Student: The target is a phage protein from Enterobacteriaceae: MNKLLSLELQKDILDALLVFHPHRMTADQYFDCFGDCDEFQMLANVDALIGQGLIDDTAIHVCDGEKFISLGS
The starting nanobody, numbered sequentially along its chain, is: QVQLVESGGGLVQPRGSLRLSCAASGFEDDYYPMSWYRQAPGKEREMVSTISSSGRVKNYSDSVKGRFTISRDNAKNTVYLHMNSLKPEDTAVYYCNAEGSEEDPWGQGTQVTVSS

Modelled complex:
């Protein structure tokens, strides 16, 4: 649990909202920026930011039982 | 006092290359996402490229994608714009700016002129 959370990664995620504002990241943009990150680590840190009220809960959506990350402001 | 100083502009022929630099000072212990903007005479300022504080996340306008590369060296508090395959349409004053900074720091800009 603590091993998955990274303040450095959370900063990168928050910065991504500024970098692409006012548009949501496309799938290609997401993979270019975060494709080298572990998917479970990404989900944990996005969920932590949602829980802190720093990003909208639409950043994680479920399709056919699978969780997907969609970053945008 | 936050200050941004752009440099590296000049007169180049079409299909030429330039590297712009944005030296930042006065940000204390923080790094900000940084952007390059450009403004040609009679036109509105437009975003060219943005880079995250760590340098991991980069974005480019459609007009420069594939030709320009943004990078940063946080040890030097400097952001770069590597411009390749330059076109006359790239002629403008280029400015850097810190995104999300309360102080709204703009530099003087650096002129890029691409002549036929």
């Amino acid at each position: 649990m603590n091993k998955l959370l990274s303040l450095e990664l959370q900063k990168d995620i928050l910065d991504a909202l500024l970098v692409f504002h006012p548009h949501r990241m496309t799938a290609d943009q997401y993979f270019d920026c975060f494709g080298d990150c572990d998917e479970f680590q990404m989900l944990a840190n996005v969920d932590a930011l949602i829980g802190q009220g720093l990003i909208d809960d639409t950043a994680i959506h479920v399709c056919d039982g699978e969780k997907f990350i969609s970053l945008g402001s | 006092q936050v200050q941004l100083v752009e440099s590296g502009g000049g007169l180049v022929q079409p299909r030429g290359s330039l590297r712009l630099s944005c030296a930042a000072s006065g940000f204390e212990d923080d790094y900000y996402p940084m952007s390059w903007y450009r403004q040609a005479p009679g036109k509105e300022r437009e975003m060219v490229s943005t880079i995250s504080s760590s340098g991991r996340v980069k974005n480019y306008s459609d007009s420069v994608k594939g030709r320009f590369t943004i990078s940063r060296d946080n040890a030097k508090n400097t952001v770069y714009l590597h411009m390749n395959s330059l076109k006359p349409e790239d002629t403008a004053v280029y400015y850097c700016n810190a995104e999300g900074s309360e102080e709204d720091p703009w530099g003087q800009g650096t002129q890029v002129t691409v002549s036929s």

Tutor: Nothing here is measured in a lab: every structure and every effect on binding is a computed prediction.

Student: The binder's Ser53, in CDR2, hydrogen-bonds to the target's Asp15 through both backbone and side chain. Does Ser53→Ala hurt or help binding?

Tutor: It is predicted to help, so this candidate becomes the incumbent. Ala53 keeps the backbone bond to Asp15. The hydroxyl is evidently dispensable, though the contacts don't explain why removing it is a gain.

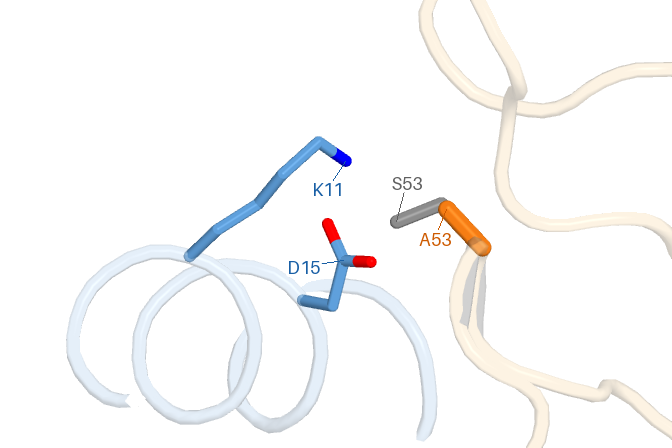
Ser53→Ala beside target Lys11 and Asp15, with the old side chain gray, the new one orange and target residues blue. The close-ups each come from a single predicted structure, whose polar contacts are dashed; the text goes by what most predictions agree on, which may be fewer bonds.

Student: Val57, also in CDR2, rests against the target's Ala16, Val19, Phe20, Cys33 and Phe34. After Val57→Met, how well does the nanobody bind?

Tutor: Probably far less well. Met57 gives up Val19 and Phe20 and meets the target's Asp12 and Asp15 instead, while the binder's Arg56 stops packing against Asp12 and Phe34. Compact, branched valine seems to fit this hydrophobic patch in a way a long, flexible chain cannot.

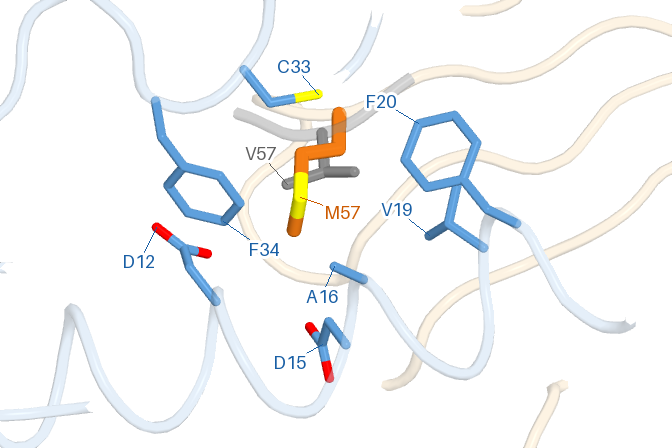
Val57→Met with target Ala16, Val19, Phe20, Cys33, Phe34 and nearby aspartates.

Student: Pro33, in CDR1, touches the target's Asp15. Arg56, in CDR2, lies against target Asp12 and Phe34, forms salt bridges with Asp12 and Asp36, and hydrogen-bonds to the Cys33 backbone. What does Pro33→Thr/Arg56→Ser do to affinity?

Tutor: It sharply reduces predicted affinity, and no reliable binding arrangement emerges. Serine has neither arginine's reach nor its charge, which is a plausible cause, but the threonine may contribute too.

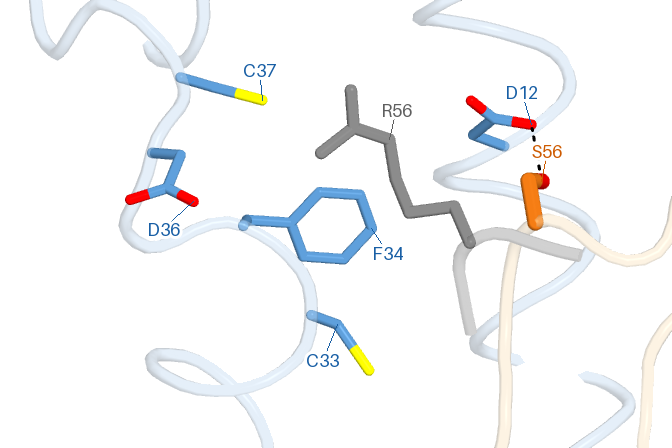
The Arg56→Ser substitution with target Asp12, Cys33, Phe34, Asp36 and Cys37.

Student: In CDR2, Ile51 grazes the target's Val19 and Ser52 sits against its Asp15. Does Ile51→Leu/Ser52→Ala retain, exceed or fall short of the incumbent's binding?

Tutor: It falls short in the prediction. Both new residues keep the old contacts, but their neighbors shift. The binder's Pro33 and Ala53 lose their hold on Asp15, Ser54 moves its hydrogen bond from Asp12 to Asp15, and Arg56 reaches the target's Glu8. Even conservative substitutions can apparently reseat this loop, though either could be responsible.

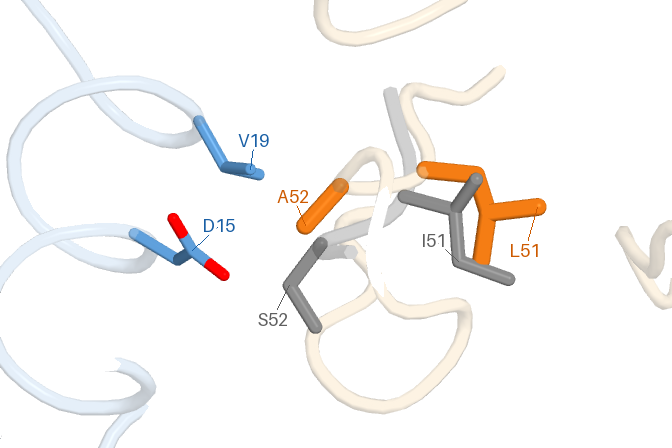
Ile51→Leu/Ser52→Ala with target Asp15 and Val19.

Student: The binder's Pro33 contacts Asp15, and Ser54, in CDR2, hydrogen-bonds to the target's Asp12. Is Pro33→Phe/Ser54→Lys a help or a hindrance?

Tutor: A major hindrance to predicted binding. Phe33 covers target Asp15, Leu18 and Val19, and Lys54 trades the Asp12 bond for a salt bridge with Glu8. Meanwhile the binder loses Ala53's bond to Asp15, Val57's contact with Phe34 and Asn59's hydrogen bond to the Val19 backbone. One or both larger side chains may be pushing CDR2 out of place.

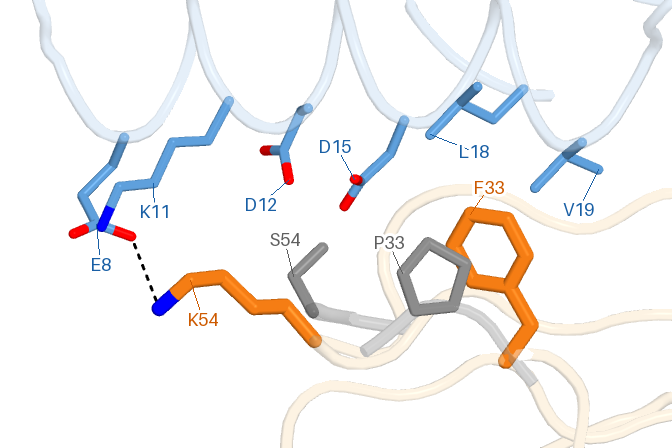
Pro33→Phe/Ser54→Lys with target Glu8, Asp12, Asp15, Leu18 and Val19.

Student: Back to the binder's Val57, on the patch around target Val19, Phe20 and Phe34. How well does it bind after Val57→Tyr?

Tutor: Probably much less well, and the complex has no dependable predicted arrangement. Together with methionine, this suggests that the site has little room for anything larger than valine.

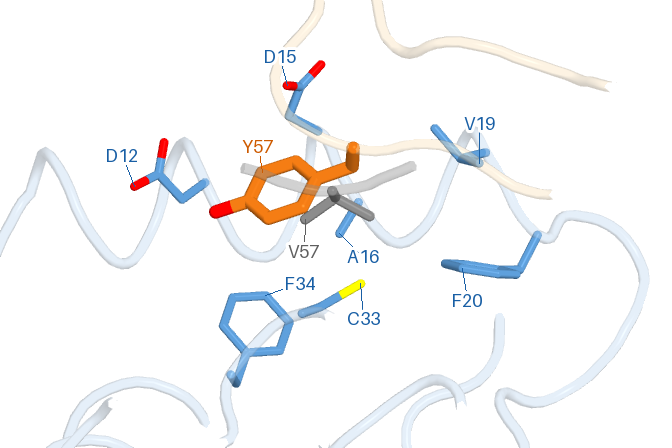
Val57→Tyr with target Ala16, Val19, Phe20, Cys33, Phe34 and nearby aspartates.

Student: In CDR1, Tyr31 only brushes the target's Lys11, and Pro33 leans on Asp15. What happens to affinity with Tyr31→Asp/Pro33→Ile?

Tutor: Predicted affinity rises, and both substitutions join Ala53 in the new incumbent. Asp31 forms a salt bridge with Lys11, while Ile33 keeps Asp15 and adds the target's Leu18 and Val19. Charge pairing and extra hydrophobic contact are both plausible benefits, and their shares can't be separated. Phe33 reached the same residues, but here Ala53 keeps its bond to Asp15.

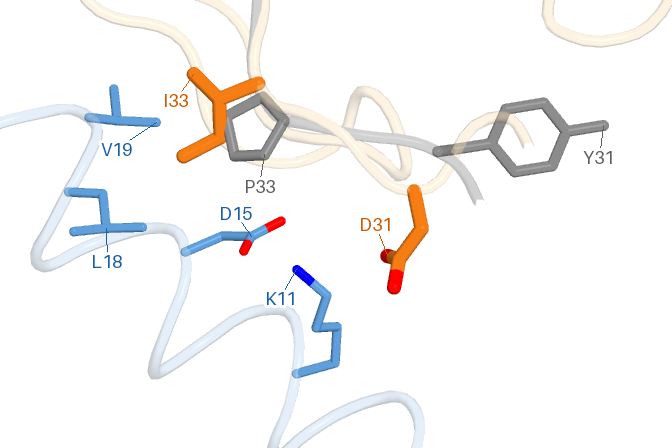
Tyr31→Asp/Pro33→Ile with target Lys11, Asp15, Leu18 and Val19.

Student: The binder's Ser52 lies against Asp15, and its Ser54 bonds to Asp12. Does Ser52→Asp/Ser54→Arg match, beat or trail the incumbent?

Tutor: It trails far behind in predicted binding. Asp52 puts negative charge beside the target's Asp12 and Asp15, where repulsion is likely. Arg54 forms salt bridges with target Glu8 and Asp12, and the binder's Lys65 finds target Asp32. But Ala53 loses its backbone bond, Arg56 leaves Phe34 and Val57 leaves Cys33. New salt bridges don't seem to compensate for a disturbed core.

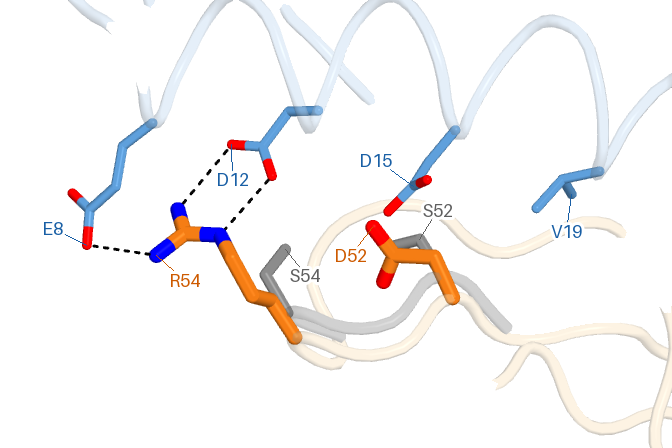
Ser52→Asp/Ser54→Arg with target Glu8, Asp12, Asp15 and Val19.

Student: Asp104, in CDR3, has no stable contact with the target. Does Asp104→Asn hurt or help?

Tutor: Neither, by the prediction, so the incumbent stands. Asn104 also stays clear of the target, and the charge is presumably too remote to matter.

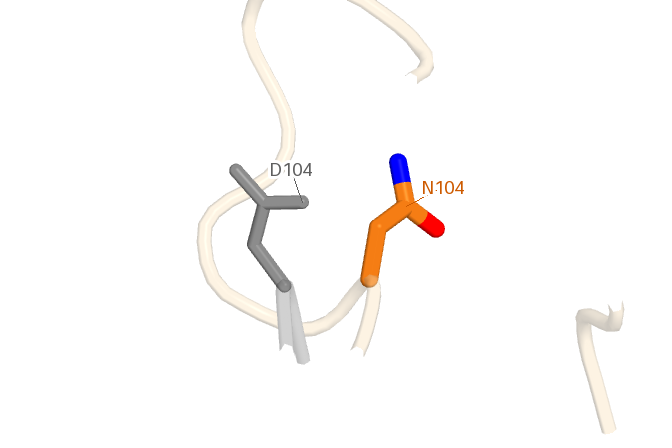
Asp104→Asn, with no target residue near enough to draw.

Student: Glu102, in the same loop, also makes no lasting contact. How well does the nanobody bind after Glu102→Tyr?

Tutor: Probably about as well as before. Tyr102 finds no steady partner, and an aromatic ring is unlikely to contribute without a surface to lie against.

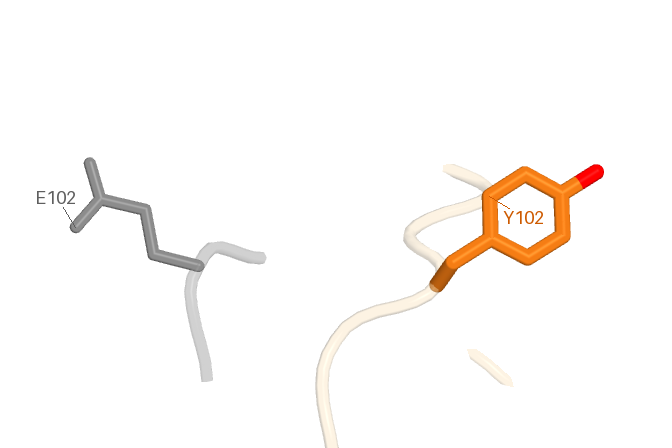
Glu102→Tyr, with the old binder laid onto the new pose and no target residue near enough to draw.

Student: Returning to the CDR2 serines that meet target Asp15 and Asp12, what does Ser52→Trp/Ser54→His do to affinity?

Tutor: It greatly lowers predicted affinity, leaving no trustworthy pose from which to read contacts. These positions lie close against a target helix, so I infer that at least one of the rings is too bulky.

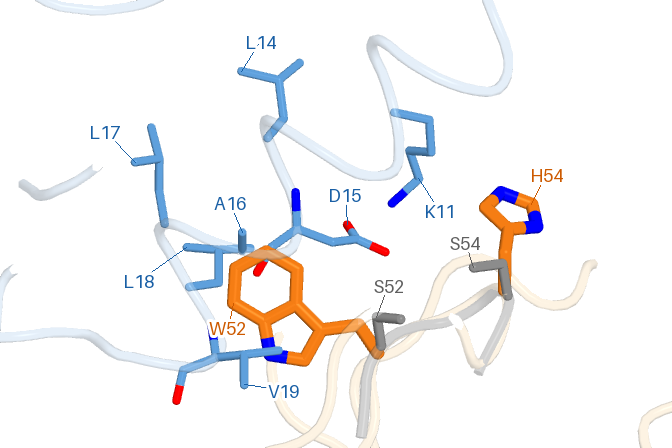
Ser52→Trp/Ser54→His laid onto the earlier design's pose, with target Lys11 and Leu14 through Val19.

Student: The binder's Ile33 covers Asp15, Leu18 and Val19, and its Arg56 engages target Asp12, Cys33, Phe34 and Asp36. Does Ile33→His/Arg56→Lys retain, exceed or fall short of the incumbent's binding?

Tutor: It is expected to fall short. His33 misses Leu18. Lys56 still touches Asp12 and keeps the Cys33 and Asp36 bonds, but lacks the Asp12 salt bridge and the Phe34 contact. Binder Lys65 pairs with target Asp32, while Ala53 loses Asp15 and Val57 loses Cys33 and Phe34. Arginine's broad, flat tip may span these partners better than lysine's, although histidine could share the blame.

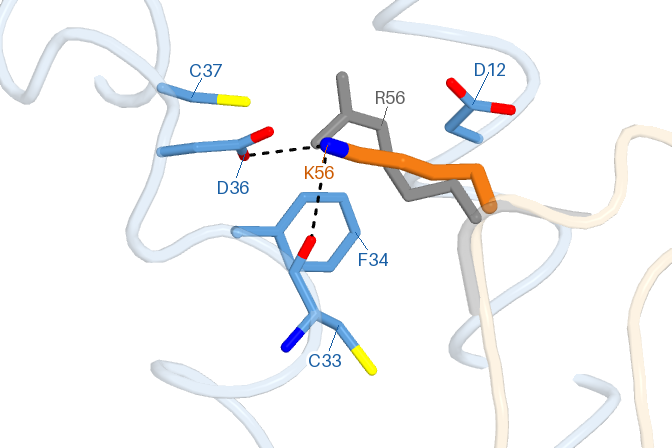
The Arg56→Lys substitution with target Asp12, Cys33, Phe34, Asp36 and Cys37.

Student: In CDR2, Ser52 meets the target's Asp15, and Asn59 rests on its Phe20. Would Ser52→Leu/Asn59→Ile help or hurt?

Tutor: It is predicted to hurt badly. Leu52 spreads over target Asp12, Asp15 and Ala16, and Ile59 over Val19, Phe20 and Cys33. Other contacts rearrange: binder Arg56 gains a salt bridge with Glu8, but Ile33 leaves Leu18 and Ala53 loses its bond to Asp15. The added hydrophobic bulk seems to shift the binder rather than seat it more snugly.

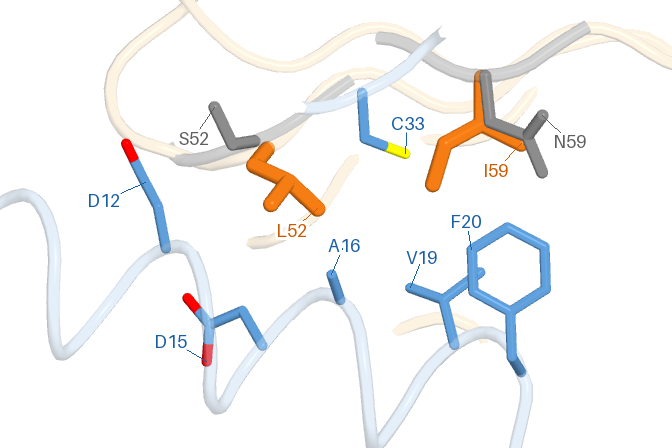
Ser52→Leu/Asn59→Ile, with the old binder laid onto the new pose, beside target Asp12, Asp15, Ala16, Val19, Phe20 and Cys33.

Student: Ser101, in CDR3, has no persistent partner on the target. How does binding look after Ser101→Lys?

Tutor: Probably much as before, and the substitution is not kept. The target has many acidic residues, but Lys101 engages none steadily, which likely explains why its charge brings nothing.

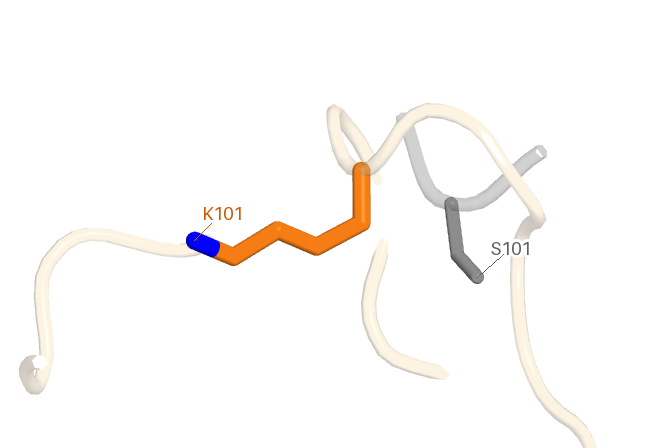
Ser101→Lys, with no target residue near enough to draw.

Student: What does Asn59→Met do to affinity, given that this binder asparagine lies against the target's Phe20?

Tutor: It cuts predicted affinity steeply. Met59 touches both Val19 and Phe20, so the contacts alone don't explain the drop. Isoleucine here was also part of a poor candidate, which suggests a preference for a small polar side chain. In earlier designs Asn59 hydrogen-bonds to the Val19 backbone, though that is not a steady feature of the incumbent.

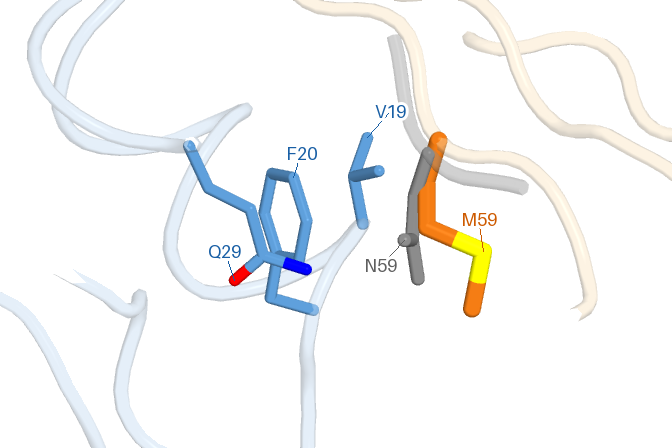
Asn59→Met with target Val19, Phe20 and Gln29.

Student: Gly100, in CDR3, makes no consistent contact with the target. Does Gly100→Asp keep, surpass or fall below the incumbent's binding?

Tutor: It keeps about the same predicted binding, and the incumbent stays. Asp100 gains no stable contact either, consistent with this stretch of CDR3 lying outside the interface.

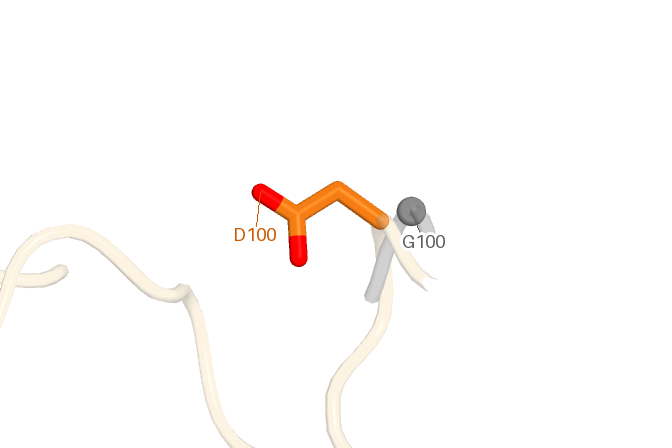
Gly100→Asp, with no target residue near enough to draw.

Student: The binder's Ala53 makes the backbone bond to Asp15, and its Val57 sits on target Ala16, Val19, Phe20, Cys33 and Phe34. Does Ala53→Tyr/Val57→Ala hurt or help?

Tutor: It hurts predicted binding. Tyr53 only skims Asp15, without the backbone bond, and Ala57 reaches just Ala16 and Val19, although Arg56 now packs against target Cys33. Alanine probably underfills the patch and tyrosine may unsettle the loop, but their effects aren't separable.

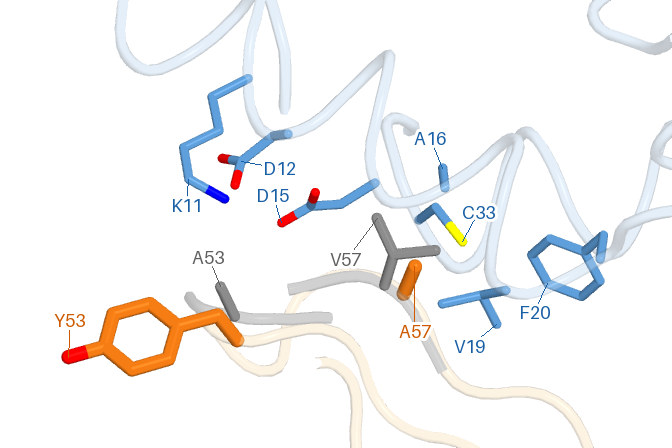
Ala53→Tyr/Val57→Ala with target Lys11, Asp12, Asp15, Ala16, Val19, Phe20 and Cys33.

Student: Which design comes out best overall?

Tutor: The one carrying Tyr31→Asp/Pro33→Ile/Ser53→Ala, which has a confidently modelled interface and is predicted to bind far better than the start: QVQLVESGGGLVQPRGSLRLSCAASGFEDDDYIMSWYRQAPGKEREMVSTISASGRVKNYSDSVKGRFTISRDNAKNTVYLHMNSLKPEDTAVYYCNAEGSEEDPWGQGTQVTVSS

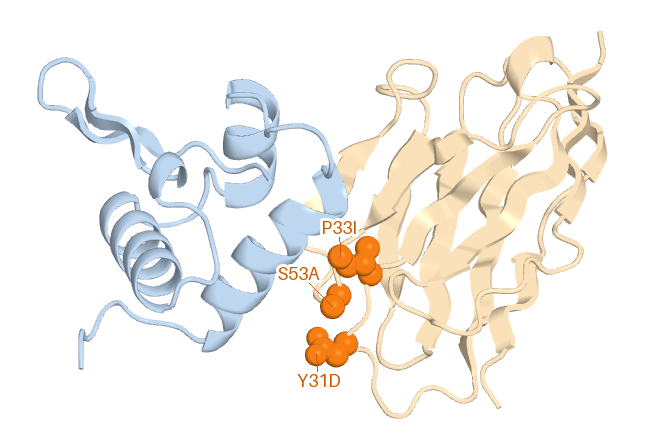
The whole final complex, with the target pale blue, the binder pale orange and side chains that differ from the start as orange spheres.

Student: So what does this target want from a binder?

Tutor: The predictions favor a close fit by CDR1 and CDR2 along the target helix running through Lys11 to Phe20, extending to Cys33, Phe34 and Asp36. In CDR1, they favor an acidic residue at 31 facing Lys11, together with a branched hydrophobic residue at 33 over Leu18 and Val19.

In CDR2, they favor small residues at 52 to 54, with Ala53's backbone bonded to Asp15 and Ser54 to Asp12. That Ala53 bond disappears in many of the weaker candidates. Arginine suits position 56, bridging Asp12 and Asp36, valine suits the hydrophobic patch at 57, and asparagine suits 59 beside Phe20. The binder's Thr50 also rests on Val19, but is never varied.

They disfavor larger side chains at 57 and hydrophobic replacements at 59. On the evidence of paired substitutions, it also seems best to avoid bulk at 52 to 54, negative charge at 52 and shortening 56 or 57. The CDR3 substitutions tried make little predicted difference, and extra contacts elsewhere appear to pay only when CDR2 stays seated.